# Binder substitutions against a Solanum cytochrome P450

The target is a cytochrome P450 from Solanum.

Target sequence: MINKIKALYRAGNLTTTSLLGWSVFLLALHPEWQEKARKEVVTFCGLELPTSDAIARLRTMNMILNECMRLYPPAITVTRKVKREVRLGSMTLPANMTMFMSILALHHDPQIWGEDVHIFKPERFAEAVAKATNNNAAAFFPFGFGPHTCVGQNFTTNEAKIALSMILQRYKFTLSPNYVHYPNNIQLYHY

Starting binder: SSIIDITVEVDEDGEIEVTVDESDDSDDSEVVALAIKALALVAAYLSAPTGRSISIKLRIERIR

Modelled complex:
């Protein structure tokens, strides 16, 4: 049976949905990582609903999600309001100034990540975020800045892990090469 | 197992069309809805810098 559904979507401000979308897309392009993630999920969860203890054990899933967020961060820019006057060298930044930072530019900077910066390479995050960034704390902040920057800031990533785990438990997904159209200056980073 | 093919097309005007082709009727409506939403977001993102049309086809197979 053929079903035809027309849908109008806005390009997204939805953080969790965006993360899931890119994760599914990238895992469809990288079946070796999709299978590694599936094997890990089945090892810790079987086919049952993932528990918080099992989710905490998903090392491969963490590597995949961090690399997805490096390539396609849910937040592209961050604004920060200077609460009080700050001296910065010879400049004085007045109170209530809003600063604008490009998260995407930092996540794609080859001086930080190497010349393979556009390649999907979850191995970058095999040990820790701090090691992946060479202890450059400003190099990786896919959700932007906030007063809650500790490990507890992973509520959105936990939601994404649960959803992606449930998909991987029951579904295999692939992209058809015959139907993917690459714009001139956008390539899937496989070279 | 059942096979679900989802095609998302973004034309030069930014209009999004979605086609779902299922090998049989199945209870996979939630995963299909998520895949449509996910793929539409990706297609729109890939289309936006150039305004060129794009077509992405995702195949979903139930593996039990």
């Amino acid at each position: 049976m053929i079903n035809k559904i027309k849908a109008l979507y806005r390009a997204g401000n939805l953080t969790t949905t965006s993360l899931l979308g890119w994760s599914v897309f990238l895992l469809a392009l990288h079946p070796e990582w999709q299978e590694k993630a599936r094997k890990e999920v089945v090892t810790f969860c079987g086919l049952e609903l993932p528990t918080s203890d099992a989710i905490a054990r998903l090392r491969t899933m963490n590597m995949i999600l961090n690399e997805c967020m490096r390539l396609y961060p849910p937040a592209i820019t961050v604004t920060r309001k200077v609460k009080r006057e700050v001296r910065l060298g010879s400049m004085t930044l007045p109170a209530n100034m809003t600063m604008f930072m490009s998260i995407l530019a930092l996540h794609h900077d080859p001086q930080i990540w190497g010349e393979d910066v556009h390649i999907f390479k979850p191995e970058r995050f095999a040990e820790a975020v701090a090691k992946a960034t060479n202890n450059n704390a400003a190099a990786f902040f896919p959700f932007g800045f906030g007063p809650h920057t500790c490990v507890g800031q992973n509520f959105t990533t936990n939601e994404a892990k649960i959803a992606l785990s449930m998909i991987l438990q029951r579904y295999k997904f692939t992209l058809s090469p015959n139907y993917v159209h690459y714009p001139n200056n956008i390539q899937l980073y496989h070279y | 197992s059942s096979i679900i093919d989802i095609t998302v097309e973004v034309d030069e005007d930014g209009e999004i069309e979605v086609t779902v082709d299922e090998s049989d009727d199945s209870d996979d409506s939630e995963v299909v809805a998520l895949a449509i939403k996910a793929l539409a977001l990706v297609a729109a993102y890939l289309s936006a810098p150039t305004g060129r049309s794009i077509s992405i086809k995702l195949r979903i197979e139930r593996i039990r």

All structures and substitution effects described here are computed predictions, not measurements.

## Candidate 1: I36V+I60L

Problem: Binder Ile36, in the helix, makes no lasting target contact, while Ile60, in the third strand, rests against target Tyr171. How does I36V+I60L compare with the starting binder, the first reference?

Solution: Predicted binding is stronger, and this becomes the reference. Val36 stays off the interface, but Leu60 reaches target Phe173 as well as Tyr171, perhaps fitting these rings better. The binder also repositions, and its Asp28 gains a salt bridge to target Arg170.

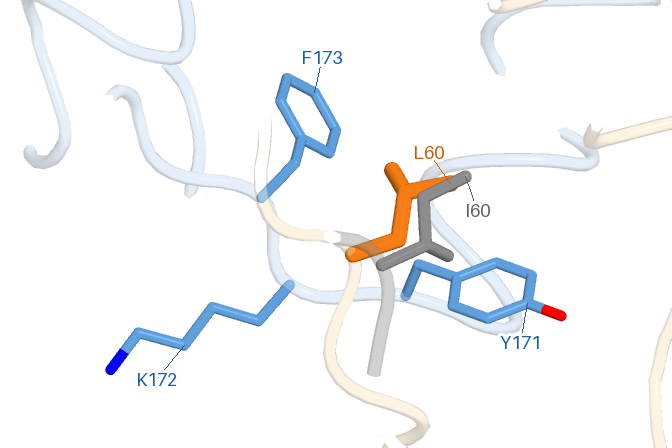
I60L near target Tyr171, Lys172 and Phe173, with the old side chain gray, the new one orange and target residues blue. Only one of the repeated predictions is pictured each time, with dashes for its possible hydrogen bonds; the description keeps to bonds found in a majority of the models.

## Candidate 2: Y45L+L46D

Problem: In the binder helix, Tyr45 contacts target Trp22 and Tyr72, and Leu46 contacts Trp22 and Phe25. What does Y45L+L46D do?

Solution: The pair is predicted to destabilize the complex. Leu45 only grazes the target, and Asp46 trades its aromatic neighbors for a hydrogen bond to target His181, probably poor compensation for the lost hydrophobic packing.

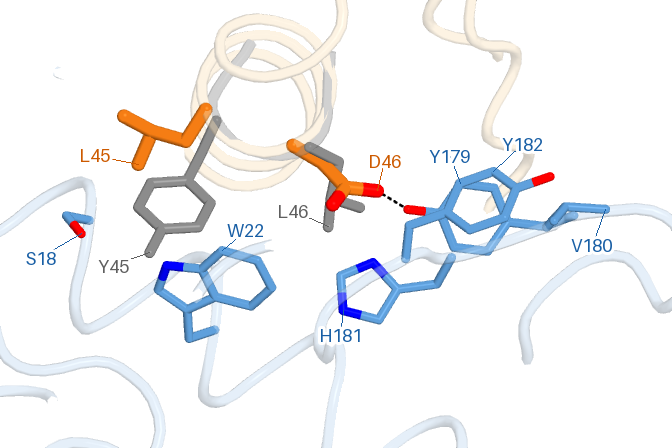
Y45L+L46D near target Ser18, Trp22 and His181, with the old binder superimposed on the new pose.

## Candidate 3: D28N+L60M

Problem: Binder Asp28, in a loop, pairs with target Arg170, and Leu60 touches Tyr171 and Phe173. How does D28N+L60M fare?

Solution: Predicted binding is weaker. Uncharged Asn28 hydrogen-bonds to target Tyr171 in place of the salt bridge, and Met60 misses Phe173. Either loss could contribute.

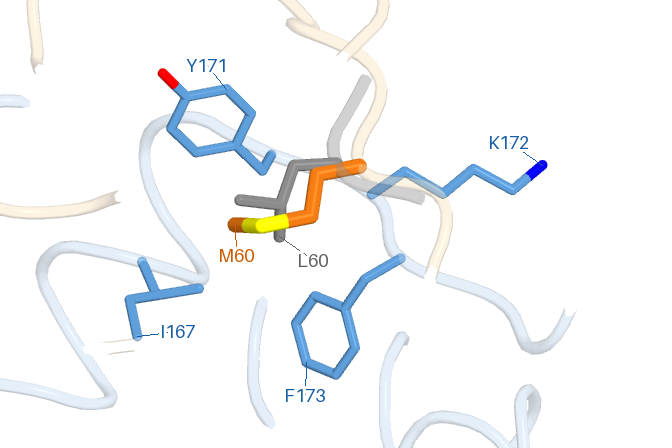
L60M beside target Ile167, Tyr171 and Phe173.

## Candidate 4: V42F+S53H

Problem: Binder Val42, in the helix, lies against target Gly21, Trp22 and Phe25, while loop residue Ser53 brushes Val180 and His181. What follows from V42F+S53H?

Solution: The complex is predicted to be less stable. Phe42 keeps the same partners, and His53 finds none. The binder moves, losing helix contacts with target Leu14, Leu20 and Tyr72 while gaining others, which suggests the ring is too bulky here.

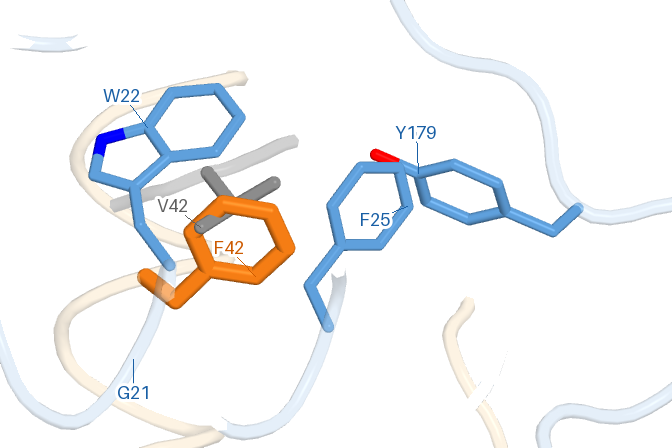
V42F against target Gly21, Trp22 and Phe25.

## Candidate 5: K37Y+K57S

Problem: Binder Lys37, in the helix, touches target Thr17. Strand residue Lys57 leans on target Ser176 and shares a backbone hydrogen bond with it. What is the effect of K37Y+K57S?

Solution: Predicted binding weakens, although Tyr37 adds a contact with target Tyr9. Ser57 keeps the backbone bond but is apparently too short to cover Ser176, a possible cost.

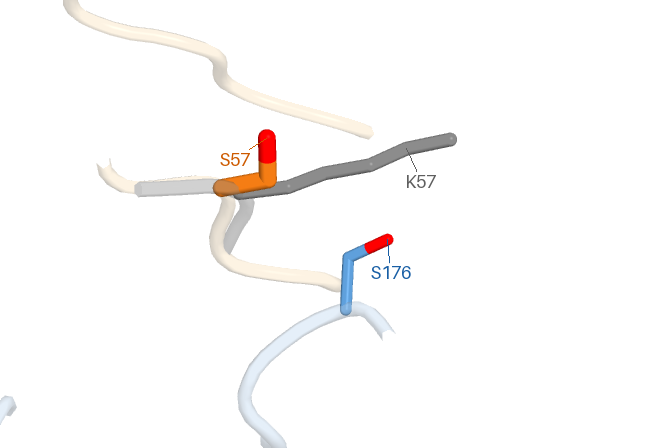
K57S beside target Ser176.

## Candidate 6: D28S+R59K

Problem: Binder Asp28 forms the salt bridge to target Arg170, and strand residue Arg59 pairs with the backbone of Thr174. How does D28S+R59K compare?

Solution: It is predicted to destabilize the complex. Lys59 preserves the pairing, but Ser28 merely skims target Tyr171. The binder shifts and its Leu60 leaves target Phe173, so the cause may extend beyond the missing salt bridge.

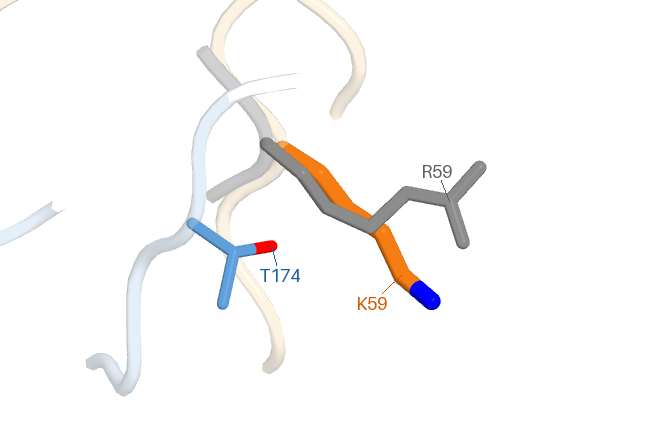
R59K beside target Thr174.

## Candidate 7: R59H+E61D

Problem: Binder strand residues Arg59 and Glu61 form backbone hydrogen bonds with target Thr174 and Lys172, respectively. What does R59H+E61D do?

Solution: Predicted binding is much weaker. Both bonds persist and His59 touches target Ser176, though binder Leu60 loses Phe173. The contacts hardly explain so large a drop, but aspartate's low strand propensity may matter.

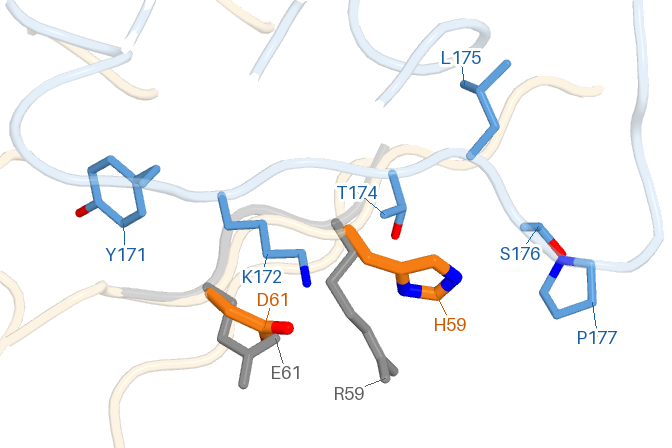
R59H+E61D along target Lys172, Thr174 and Ser176.

## Candidate 8: I56Y+E61L

Problem: Binder strand residue Ile56 touches target Phe25, and Glu61 pairs with the Lys172 backbone. How does I56Y+E61L fare?

Solution: Predicted stability falls. Tyr56 adds target Leu175 and Leu61 keeps its pairing, but the Asp28 salt bridge and Leu60's contact with target Phe173 disappear. The strand may sit less well.

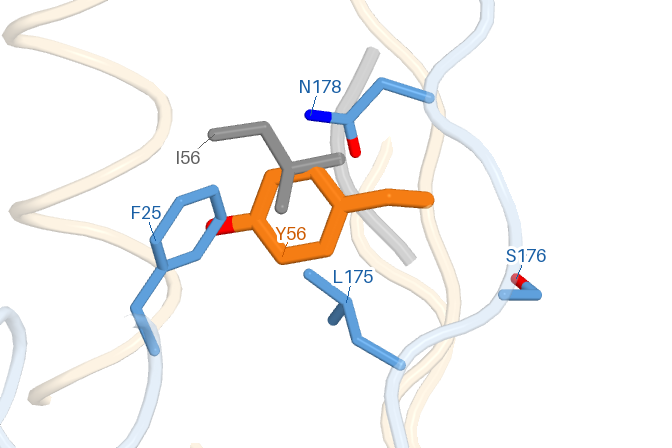
I56Y near target Phe25 and Leu175.

## Candidate 9: V31I+E61I

Problem: Binder Val31, in the helix, contacts target Tyr171, and Glu61 bonds to the Lys172 backbone. What follows from V31I+E61I?

Solution: The pair is predicted to stabilize the complex and becomes the reference. Ile31 lies against target Arg170, while Ile61 keeps the backbone bond and, being beta-branched, may favor the strand conformation. Binder Arg62 no longer sits close to the like charge of Arg170. The Asp28 salt bridge is lost too, so it appears dispensable.

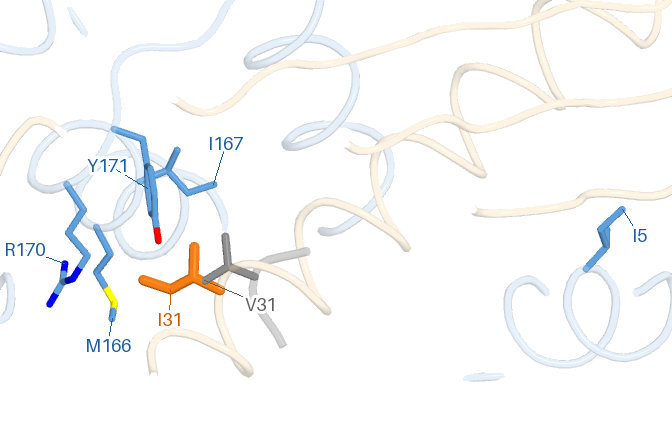
V31I near target Ile167, Arg170 and Tyr171.

## Candidate 10: A38I+K57F

Problem: Binder Ala38, in the helix, lightly touches target Thr17, Leu20 and Gly21, and Lys57 contacts Ser176. What is the effect of A38I+K57F?

Solution: Predicted binding is far weaker. Phe57 retains the Ser176 contacts, and Ile38 presses against Leu20 and Gly21. Binder Ile31, Leu41 and Leu58 lose contacts, suggesting that bulk at 38 wedges the surfaces apart.

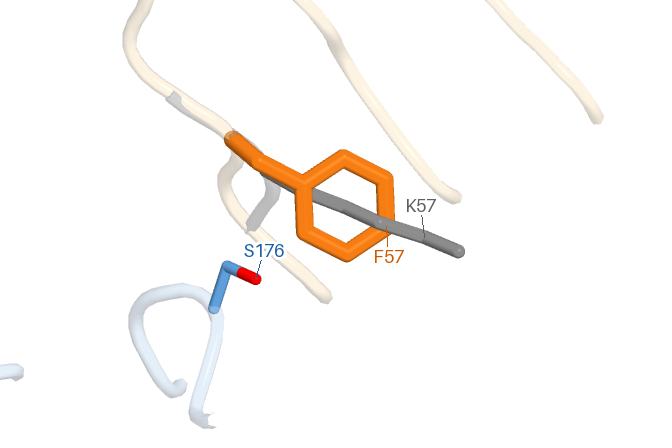
K57F beside target Ser176.

## Candidate 11: L41V+A44S

Problem: In the binder helix, Leu41 contacts target Leu14, Thr17 and Ser18, while Ala44 has no regular partner. How does L41V+A44S compare?

Solution: Predicted binding is about the same, and the reference stays. Val41 gives up only Leu14, and Ser44 remains unengaged, so reaching Leu14 seems optional.

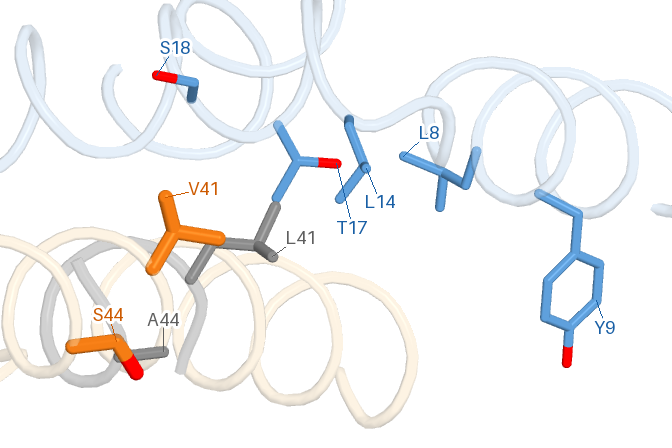
L41V+A44S near target Leu14, Thr17 and Ser18.

## Candidate 12: K37R+S55I

Problem: Binder Lys37 touches target Thr17, and strand residue Ser55 grazes Tyr179. What does K37R+S55I do?

Solution: Predicted stability is essentially unchanged, so neither substitution is kept. Arg37 also reaches target Tyr9, and Ile55 skims Tyr179 and Val180. These contacts may be too peripheral to matter.

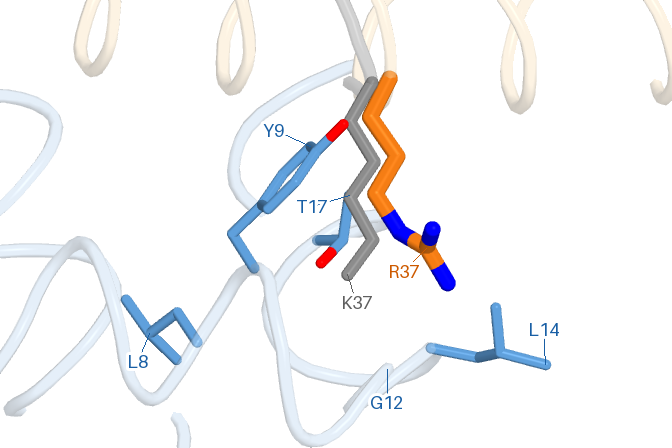
K37R near target Tyr9 and Thr17.

## Candidate 13: A38N+T50Y

Problem: Binder helix residues Ala38 and Thr50 make light contacts, the first with target Thr17, Leu20 and Gly21, the second with Pro183. How does A38N+T50Y fare?

Solution: It is predicted to destabilize the complex greatly. Tyr50 just brushes target Asn185. Asn38 meets Leu20 and Gly21, and binder Leu41 again loses target Ser18. Polar and nonpolar enlargements at 38 both accompany large drops, pointing to limited room, though neither is tested alone.

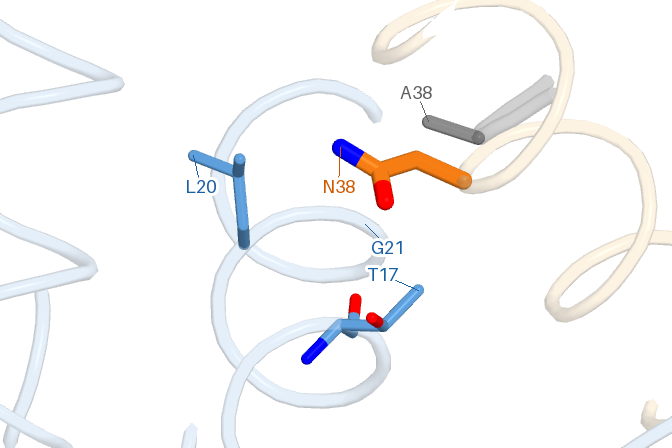
A38N facing target Thr17, Leu20 and Gly21.

## Candidate 14: S55I+R64N

Problem: Binder Ser55 grazes target Tyr179, and terminal Arg64 rests on Leu47. What follows from S55I+R64N?

Solution: Predicted binding holds level, leaving the reference in place. The binder repositions, Ile55 still only skims Tyr179, and Asn64 exchanges Leu47 for a hydrogen bond to the target Gln169 backbone, apparently an even trade.

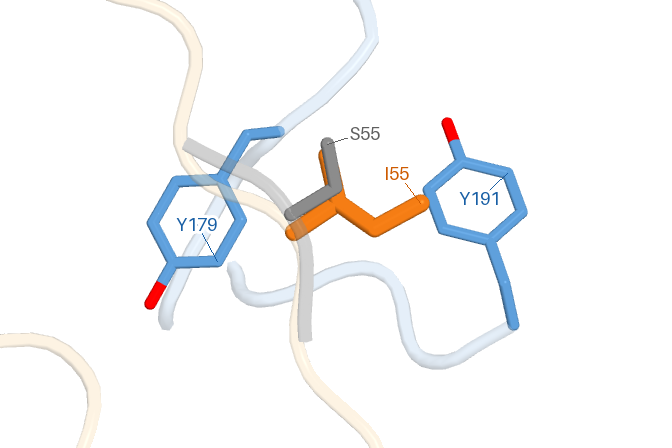
S55I near target Tyr179 and Tyr191.

## Candidate 15: K37R+R64N

Problem: Binder Lys37 contacts target Thr17, and Arg64 contacts Leu47. What is the effect of K37R+R64N?

Solution: Little changes in predicted binding, and the reference stands. Arg37 loosens its contact with Thr17, while Asn64 both touches Leu47 and bonds to the target Gln169 backbone. Both binder positions appear to tolerate these substitutions.

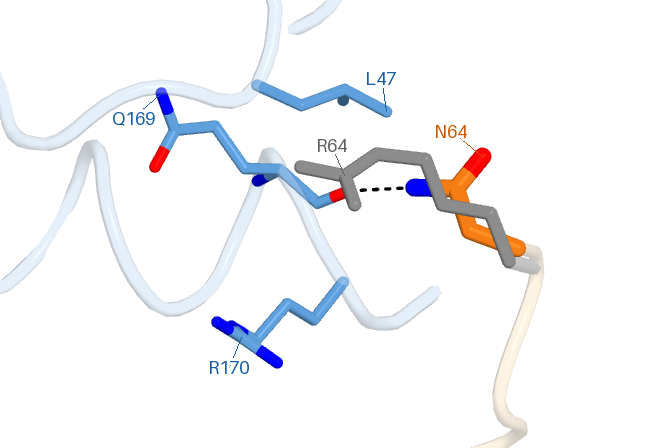
R64N near target Leu47, Gln169 and Arg170.

## Candidate 16: E17P+I61L

Problem: Binder Glu17, in the second strand, lies off the interface, and Ile61 pairs with the target Lys172 backbone. How does E17P+I61L compare?

Solution: Predicted binding is weaker, with no change in contacts to explain it. Proline lacks a backbone NH and may disturb the binder's own sheet, while leucine favors strands less than isoleucine does.

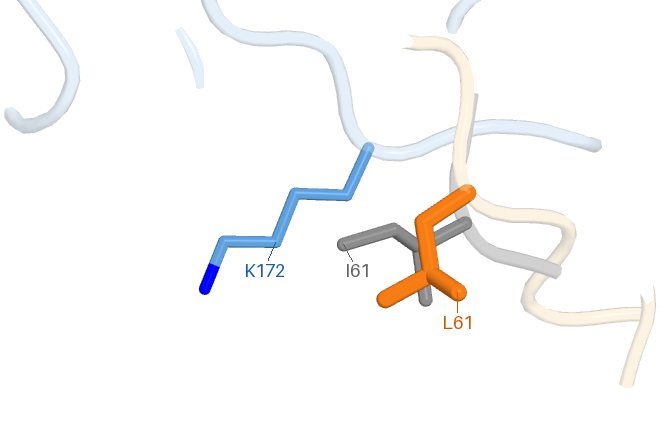
I61L beside target Lys172.

## The final design

Candidate 9 is the best overall. It carries V31I+I36V+I60L+E61I and is predicted to bind far more strongly than the starting binder, with a confidently modelled interface.

Final binder: SSIIDITVEVDEDGEIEVTVDESDDSDDSEIVALAVKALALVAAYLSAPTGRSISIKLRLIRIR

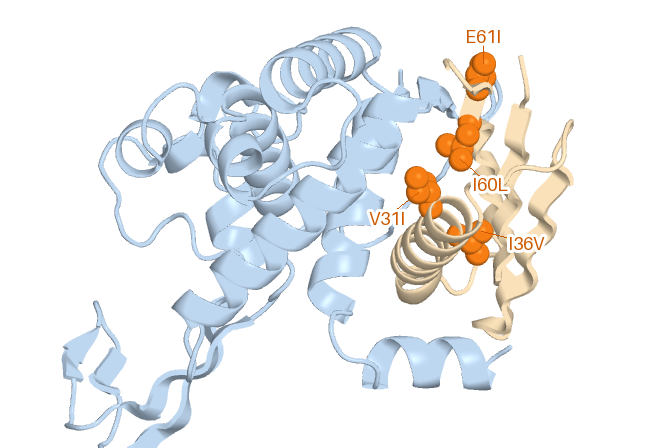
The final complex, with the target pale blue, the binder pale orange and the substituted side chains as orange spheres.

## What this target wants

The predictions favor a binder strand paired with the target's, with binder positions 57, 59, 61 and 63 bonding to the backbones of Ser176, Thr174, Lys172 and Arg170. The best design has long, basic Lys57 and Arg59, beta-branched Ile61, and hydrophobic Leu60 against target Tyr171 and Phe173. Losing that Phe173 contact repeatedly accompanies weaker predicted binding.

In the binder helix, they favor Ile31 against target Arg170, small Ala38 and compact Val42 opposite target Gly21, and hydrophobic Tyr45 and Leu46 over target Trp22. Binder positions 37, 41, 55 and 64 allow some variation.

They disfavor bulk at binder positions 38 and 42, charge at 46, aspartate at 61 and proline within a strand. Because every candidate pairs substitutions, these individual preferences remain inferences.